The target was small ribosomal subunit protein uS11 from Rickettsia peacockii.

Target sequence: MNQTVKVKKKKKTITLGVVHIRASFNNTIVTFTDIQGNTISSASAGGNGFKGARKATPYAAQVTIDRASEKAKEYGLKTISIRIGGPGAQRESAMRALFGQNFVVTSILDVSSIAHNGVRPPKRRRV

Starting minibinder sequence: NEEEEELVEEFVEILLIAEKNFKEILRYAKKHGLLYDFAESFKKGLKKLYKSVLKRIKSKSLRKYLKRFVKNMKRKLEEAFEEVEEEEQ

Backbone model:
């Protein structure tokens, strides 16, 4: 009965996801979600054994990205948008680590303040 | 050839989303000194994905449509890159 068989539904060929990176002064948290915001994988520097200020180091950011990415790849994510927030210097290390994961990156967005304030404030400051 | 049409539509939507956000991505990458490294990674990744999708399309008309769409999208993305590259920081 193959004329109506729906075998194509077992896995999408092109899967779009979002990676959320929070690089605070005290921690690094990386979360992959689907486009609706449902969590696919998550990792933190604390969860990978880093403690104190070392949770915000370049190395901790790299490890955290690597761990979360492994799970996202097992899920089948290939195309991701990046949402990065926080003032931590490890942000660039997280981005380098993410590019090393060979994802197709379709979006990078700094969401520290923009996600809430950027929706409407531009009218006065548009210049 | 319903499966091929769905795959083409899915890929087209991905490219449209990418195009909409491309300048924002480039500006962030430029701000952080990663403009050219990011642009190369982005182009390489999209080319790989495109080839993977095209390989699975046997319909000559769908292949012709997809190739034309990608050619036009590539031009738009290249123009956007040149624009951001020339901007003052």
């Amino acid at each position: 009965m193959n004329q109506t068989v729906k075998v194509k539904k077992k896995k999408k060929t092109i899967t779009l996801g979002v990676v959320h990176i929070r690089a605070s002064f005290n921690n690094t948290i990386v979360t992959f979600t689907d486009i609706q915001g449902n969590t696919i994988s998550s990792a933190s520097a604390g969860g990978n054994g880093f403690k104190g200020a070392r949770k915000a180091t370049p190395y901790a950011a790299q490890v955290t990205i690597d761990r979360a990415s492994e799970k996202a790849k097992e899920y089948g994510l290939k195309t991701i948008s990046i949402r990065i927030g926080g003032p931590g210097a490890q942000r660039e290390s997280a981005m380098r680590a993410l590019f090393g994961q060979n994802f197709v990156v379709t979006s990078i967005l700094d969401v520290s303040s923009i996600a809430h304030n950027g929706v409407r404030p531009p009218k006065r400051r548009r210049v | 050839n319903e499966e091929e049409e769905e795959l083409v539509e899915e890929f087209v939507e991905i490219l449209l989303i990418a195009e909409k956000n491309f300048k924002e991505i480039l500006r962030y990458a430029k701000k952080h000194g990663l403009l050219y490294d990011f642009a190369e990674s982005f182009k390489k990744g999209l080319k790989k994905l495109y080839k993977s999708v095209l390989k699975r399309i046997k319909s000559k008309s769908l292949r012709k449509y997809l190739k034309r769409f990608v050619k036009n999208m590539k031009r738009k993305l290249e123009e956007a890159f040149e624009e951001v590259e020339e901007e003052e920081q």

All structures and binding effects described here were predicted by computation, and none was measured in an experiment.

The first variant made L34Q in the binder's helix 2 and M73F in helix 3. The starting design had no reliable placement on the target, so neither original residue had assignable contacts. Predicted binding was essentially unchanged. The variant could not be placed reliably either, leaving no structural explanation, and the starting design remained the incumbent.

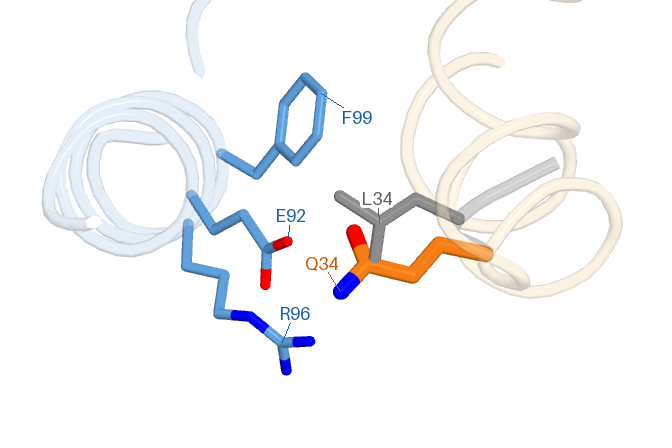
L34Q is shown with target Glu92, Arg96 and Phe99, with the old side chain in gray, the new one in orange and target residues in blue. Here and below, any dashes link polar atoms that lie close in one sampled model; some don't hold up in repeat predictions, and the text doesn't count them.

Next came E6Q in helix 1 and G45R in helix 2, again at positions with no known partners. The pair was computed to be about neutral. Removing a negative charge and adding a positive one did not settle the binder into a dependable pose, and neither mutation was kept.

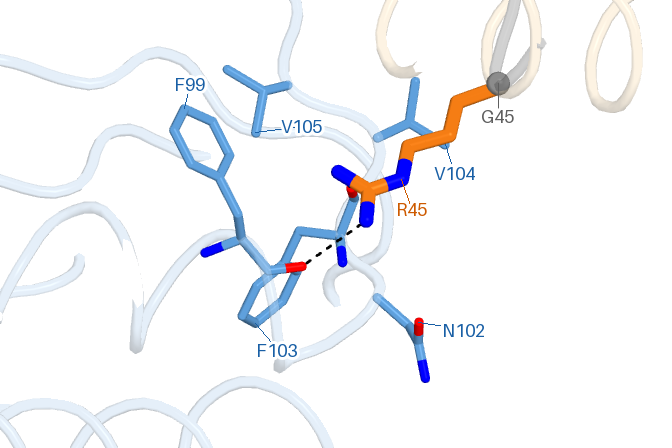
G45R is shown with target Phe99 and Asn102 through Val105, with the old binder laid onto the new pose.

A18N put an amide in helix 1 while V53L lengthened a hydrophobic side chain in helix 2, both at sites whose contacts were still undefined. Predicted binding improved, and this variant became the incumbent. A credible pose emerged, in which binder Asn18 hydrogen-bonded to the backbone of target Val105 and rested against Thr106, while binder Leu53 met target Ile14. Either the strand contact or the hydrophobic loop contact could have helped to locate the binder.

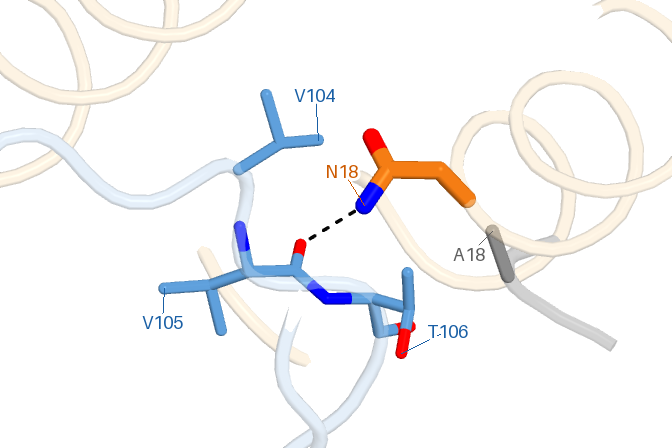
A18N is shown with target Val104, Val105 and Thr106.

The following variant combined H32R with the reversion L53V. Binder His32 had lain against target Glu92 and hydrogen-bonded to it, and Leu53 had packed against target Ile14. The result was a better predicted binder, and both mutations were carried forward. Arg32 formed salt bridges with target Glu92 and Asp110, whereas Val53 only grazed target Ile14. Elsewhere, binder Ile25 gained packing against target Thr106, while binder Phe11, Ile14 and Asn18 lost theirs against target Ile14, Thr79 and Thr106, respectively. A long cationic side chain reaching two carboxylates seemed the likelier source of the gain, although it was not tested alone.

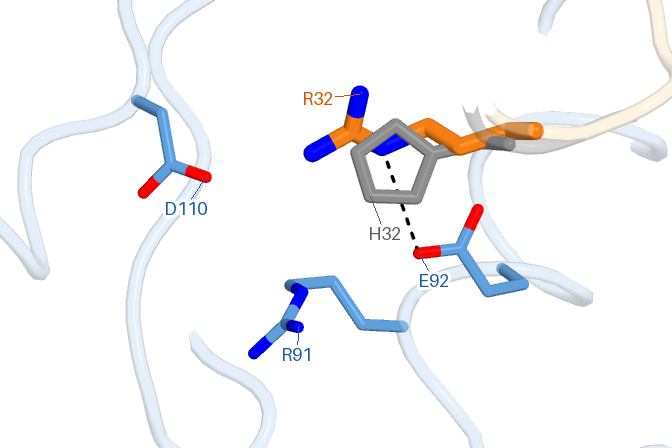
H32R is shown with target Arg91, Glu92 and Asp110.

L34S and F38Y changed neighboring turns of helix 2. Binder Leu34 had sat against target Met95, Arg96 and Phe99, and binder Phe38 against target Phe99 and Val105. Predicted binding was greatly reduced, and the incumbent stayed. No trustworthy pose remained. Both mutations brought hydroxyl groups to a largely nonpolar patch, and serine also removed much of leucine's bulk, so lost packing or the cost of burying polar groups may have been responsible.

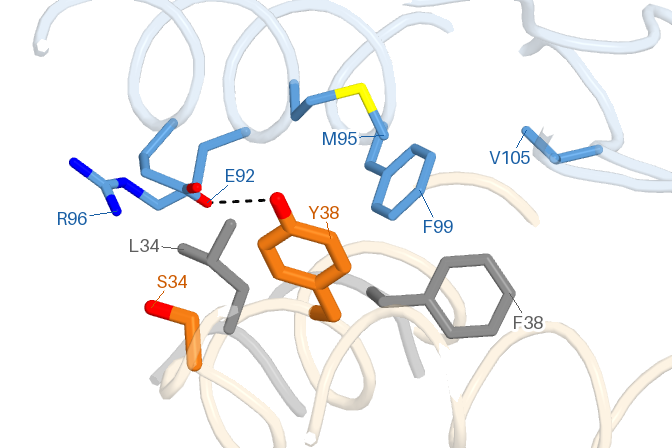
F38Y and L34S are shown with target Glu92, Met95, Arg96, Phe99 and Val105.

E3T was paired with L46Q. Binder Glu3 had made no consistent target contact, and Leu46 had only brushed target Val104. This was a far poorer predicted binder, with no dependable placement, and it was set aside. Such sparse contacts did not explain the loss. One possibility was that Leu46 helped hold the binder's own helices together, a job poorly suited to polar glutamine.

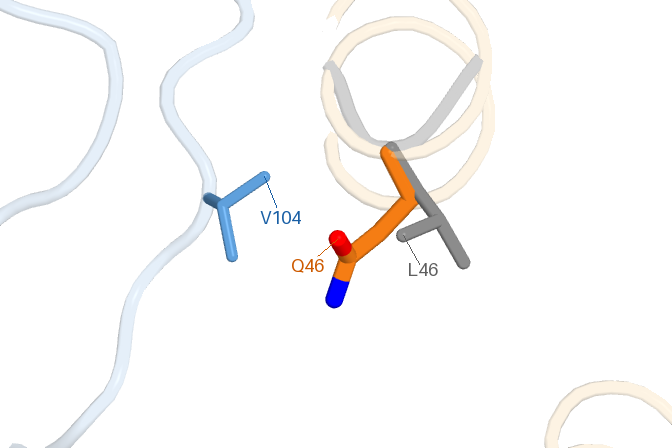
L46Q is shown with target Val104, with the variant laid onto the earlier design's pose.

Another variant carried I14F and S41T. The binder's Ile14 had packed against the target's Ile14. Binder Ser41 had touched target Phe99 and hydrogen-bonded to the backbones of Phe99 and Asn102, as well as to the Asn102 side chain. The combination was computed to be strongly unfavorable and was dropped. With the pose now uncertain, the cause could only be inferred: phenylalanine may have been too bulky, or threonine's extra methyl may have crowded a closely fitted hydroxyl.

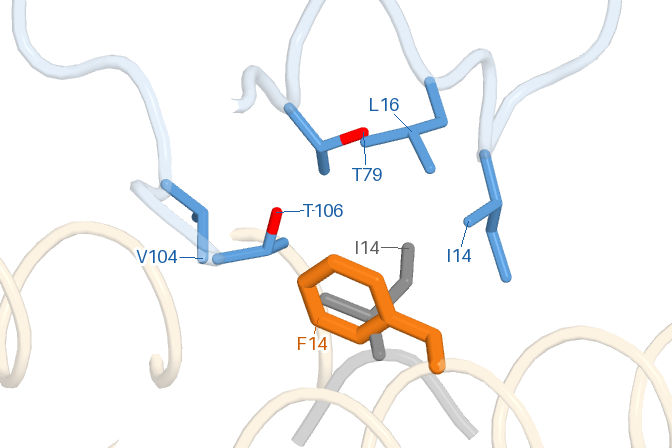
I14F is shown with target Ile14, Leu16, Thr79, Val104 and Thr106.

N18Q lengthened the binder amide that had bonded to the backbone of target Val105, and R32E reversed the charge that had paired with target Glu92 and Asp110. Predicted binding was sharply reduced, leaving the incumbent in place. The variant had no reliable pose. Repulsion between Glu32 and the target's two acidic residues was a plausible cause, though the longer side chain at position 18 could have contributed.

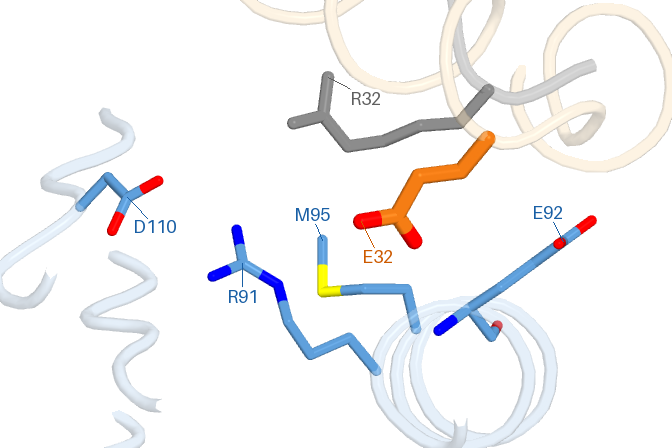
R32E is shown with target Arg91, Glu92, Met95 and Asp110.

F38M and G45W both fell in helix 2, where Phe38 had covered target Phe99 and Val105 and Gly45 had lightly touched target Asn102 and Val104. They produced a much poorer predicted binder and were not retained. New contacts could not be assigned with confidence. A glycine already within reach of the target probably left little room for tryptophan, but the effect of trading a ring for flexible methionine could not be separated out.

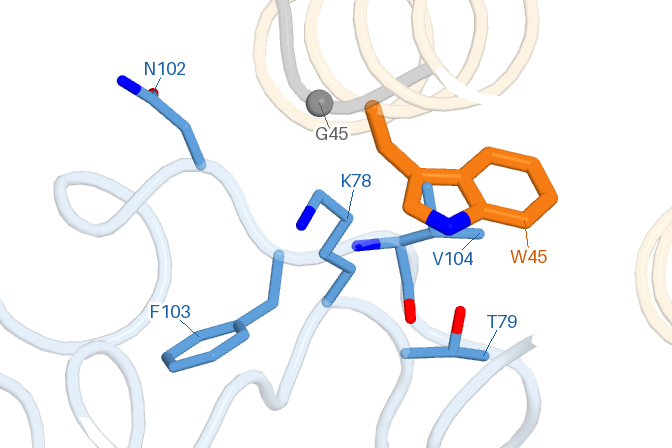
G45W is shown with target Lys78, Thr79 and Asn102 through Val104, with the variant laid onto the earlier design's pose.

E6D shortened a binder residue that had no persistent target partner, while N18F replaced the asparagine bonded to the backbone of target Val105. Predicted binding was reduced, so the incumbent stood. The binder still adopted a defined pose, with Asp6 against target Lys10 and Phe18 against target Val105. The hydrogen bond was gone, and a large ring may have fitted awkwardly so close to the strand, although Asp6 could have shared responsibility.

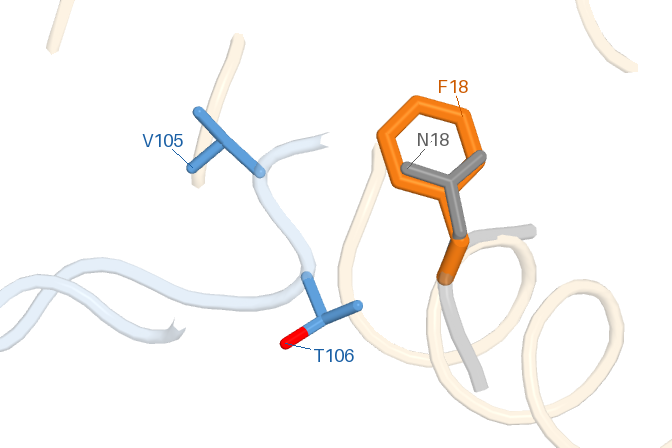
N18F is shown with target Val105 and Thr106.

L34V and L49V each shortened a leucine in helix 2. Leu34 had contacted target Met95, Arg96 and Phe99, and Leu49 had contacted target Lys78 and Val104. Together they were computed to be highly unfavorable, and neither was kept. The binder lost its well-defined position. Valine preserves hydrophobicity but has less reach and a lower helix propensity, which suggested that being nonpolar was not enough at one or both sites.

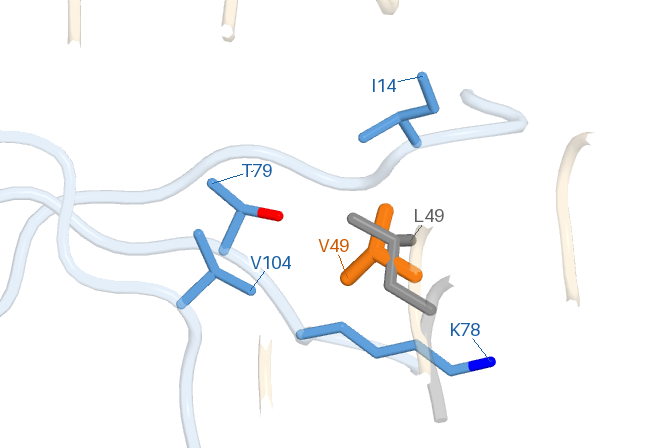
L49V is shown with target Ile14, Lys78, Thr79 and Val104.

In helix 1, I14Y was combined with Y28N. Binder Ile14 had rested on target Ile14, and binder Tyr28 on target Met95 and Ile108. A large reduction in predicted binding followed, and the variant was discarded. It offered no credible pose to inspect. Asparagine probably could not replace the broad packing surface of Tyr28, and position 14 may have lacked room for a ring, as the earlier I14F variant had also suggested.

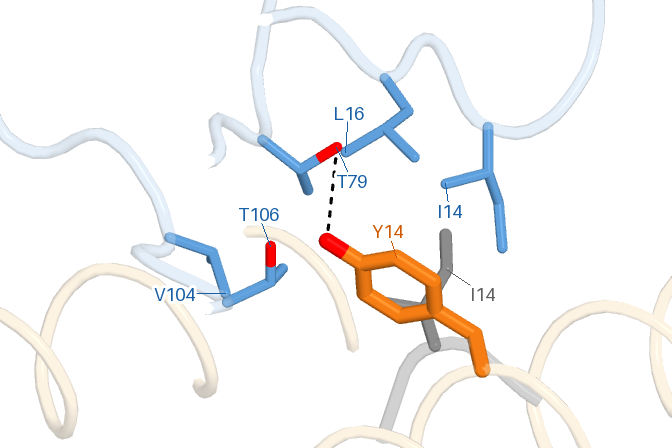
I14Y is shown with target Ile14, Leu16, Thr79, Val104 and Thr106.

S41T was then tried with E10L. Binder Glu10 had packed against target Thr13 and Ile14, hydrogen-bonding to the former and to the backbone of the latter, while Ser41 had bonded to target Phe99 and Asn102. This variant was a far poorer predicted binder than the incumbent, which was retained. Its placement was unresolved. Leucine could not supply glutamate's side-chain hydrogen bonds, and a second loss involving Thr41 raised suspicion of that mutation without isolating it.

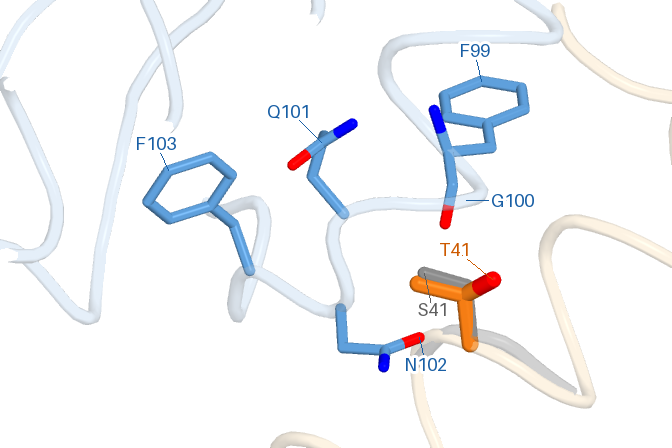
S41T is shown with target Phe99 through Phe103, with the variant laid onto the earlier design's pose.

R32E and F38D introduced two acidic residues. Binder Arg32 had formed salt bridges to target Glu92 and Asp110, and Phe38 had lain against target Phe99 and Val105. The pair was computed to be very unfavorable and went no further. No pose could be trusted, but chemistry offered two explanations: Glu32 would face like charges, and Asp38 would bring a carboxylate to a hydrophobic surface.

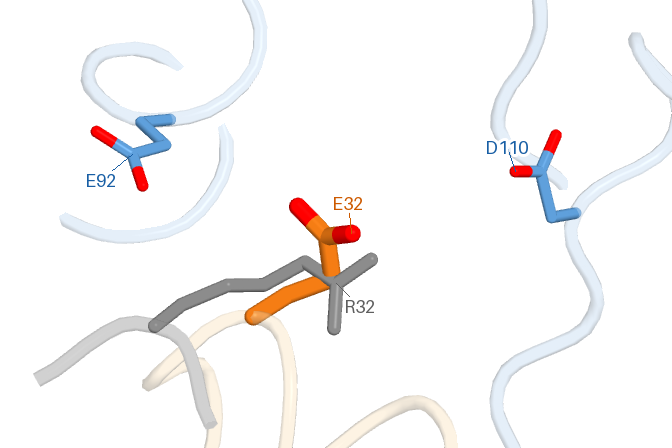
R32E is shown with target Glu92 and Asp110.

The reversion N18A came with S52M. Binder Asn18 had hydrogen-bonded to the backbone of target Val105, and Ser52 had made only glancing contact with target Lys78. Predicted binding was greatly improved, making this the new incumbent. Ala18 tucked against target Thr106, and Met52 packed against target Lys78. Binder Phe11 and Leu49 gained contact with target Ile14, and binder Ile14 with target Thr79, while binder Glu10 lost its packing against target Thr13. The small alanine may have let helix 1 settle closer, and methionine probably suited the hydrocarbon part of the lysine. Their shares were unknown, but the Asn18 hydrogen bond was dispensable in this setting.

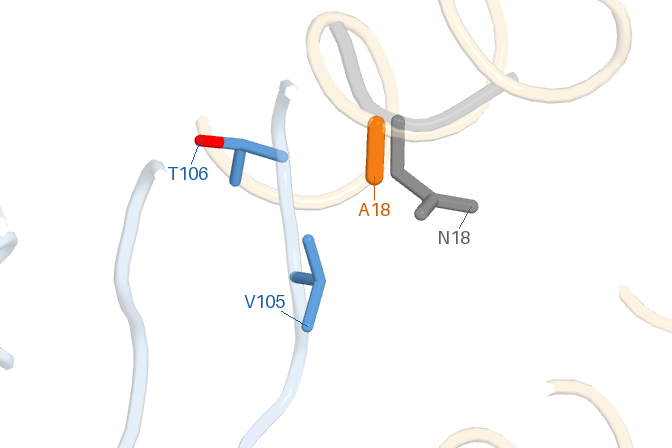
N18A is shown with target Val105 and Thr106.

On that background, E13L changed a binder residue with no lasting target contact, and L49K replaced a leucine that had packed against target Ile14 and Lys78. The variant was a much poorer predicted binder and was not adopted. Leu13 found no steady partner, Lys49 lay against target Val104 instead, and binder Arg32 came close to the like charge of target Arg91. Lys49 probably sacrificed hydrophobic packing while adding positive charge near target Lys78.

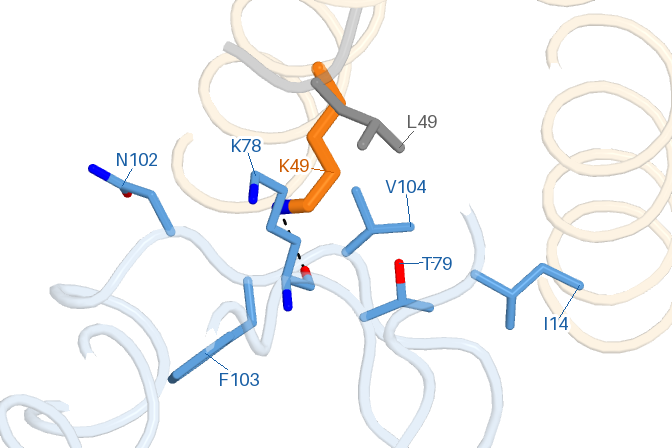
L49K is shown with target Ile14, Lys78, Thr79 and Asn102 through Val104.

F11L and F38L exchanged two binder rings for leucines. Phe11 had touched target Ile14, and Phe38 had touched target Phe99 and Val105. Predicted binding was about the same, so the incumbent held. Leu11 kept the contact with target Ile14, while Leu38 reached Phe99 but not Val105, and binder Ser41 lost its hydrogen bonds to target Asn102. Neither ring appeared essential when leucine took its place, and the bonds to Asn102 also seemed expendable here.

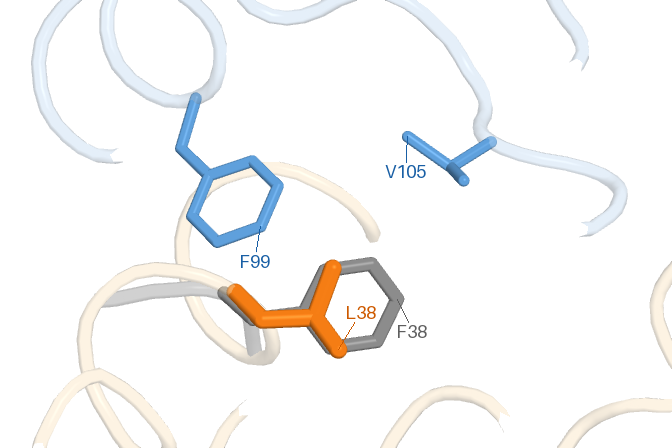
F38L is shown with target Phe99 and Val105.

E13Q and E24Y removed two negative charges from helix 1, where Glu13 had no regular target partner and Glu24 had just reached target Ile108. The mutations were computed to be roughly neutral and were not carried forward. Gln13 remained without a steady contact, while Tyr24 packed against target Ile108. That added contact brought no evident benefit, perhaps because it lay at the exposed rim of the interface.

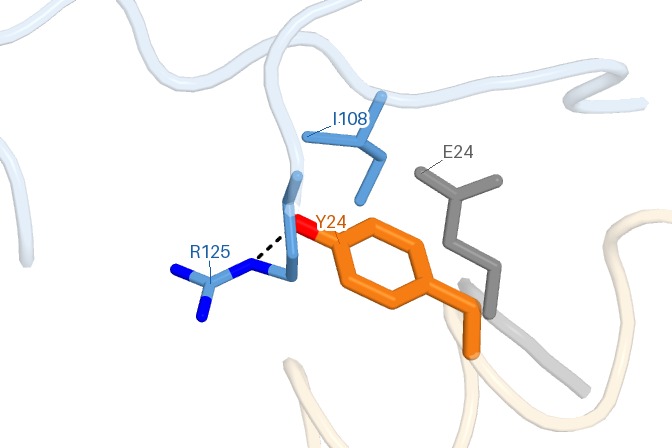
E24Y is shown with target Ile108 and Arg125.

The best design overall was the incumbent produced by N18A and S52M. It was a far better predicted binder than the starting design and had a confidently modelled interface. Because positions 18 and 53 had both reverted, it differed from the start only by H32R and S52M.

Final minibinder sequence: NEEEEELVEEFVEILLIAEKNFKEILRYAKKRGLLYDFAESFKKGLKKLYKMVLKRIKSKSLRKYLKRFVKNMKRKLEEAFEEVEEEEQ

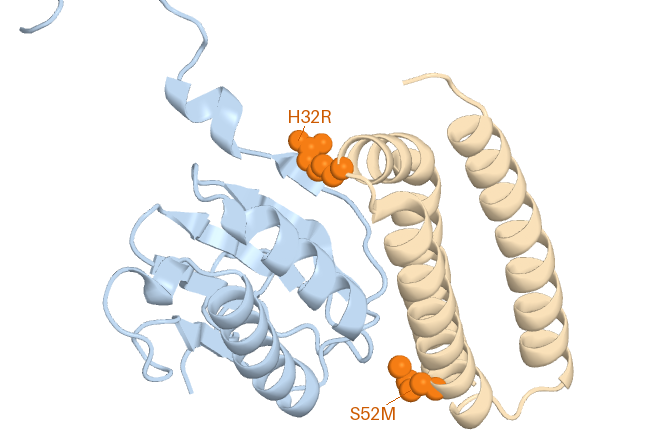
The final complex is shown with the target in pale blue, the binder in pale orange and the side chains that differ from the start as orange spheres.

The predictions favored a largely hydrophobic face formed by helices 1 and 2. At one end, binder Leu7, Phe11, Ile14 and Leu49 gathered around target Ile14, with Leu49 and Met52 against target Lys78. At the other, binder Leu34 and Phe38 covered target Phe99. Along the target stretch from Val104 to Ile108 lay binder Ala18, Ile25, Tyr28 and Phe42. Leucine was the preferred residue among those tried at binder positions 34 and 49, and it was an acceptable substitute at 11 and 38. A small side chain at 18 together with a long nonpolar one at 52 gave the largest predicted gain.

Polar contacts completed the favored interface. Binder Arg32 and Tyr28 engaged target Asp110, and binder Asp37 paired with target Arg96. Binder Glu10, Asn21 and Ser41 hydrogen-bonded to the target backbone, with Glu10 at Thr13 and Ile14, Asn21 at Thr106, and Ser41 at Phe99 and Asn102. Some of these residues, including Asn21 and Asp37, were never varied, so their importance rested on the modelled structure alone.

The predictions disfavored variants with acidic residues at binder positions 32 or 38, lysine at 49, aromatic rings at 14, 18 or 45, threonine at 41 or leucine at 10. They also disfavored those that put shorter or more polar residues at 28, 34, 46 or 49. Since every variant carried two mutations, each of these cautions was an inference from a pair.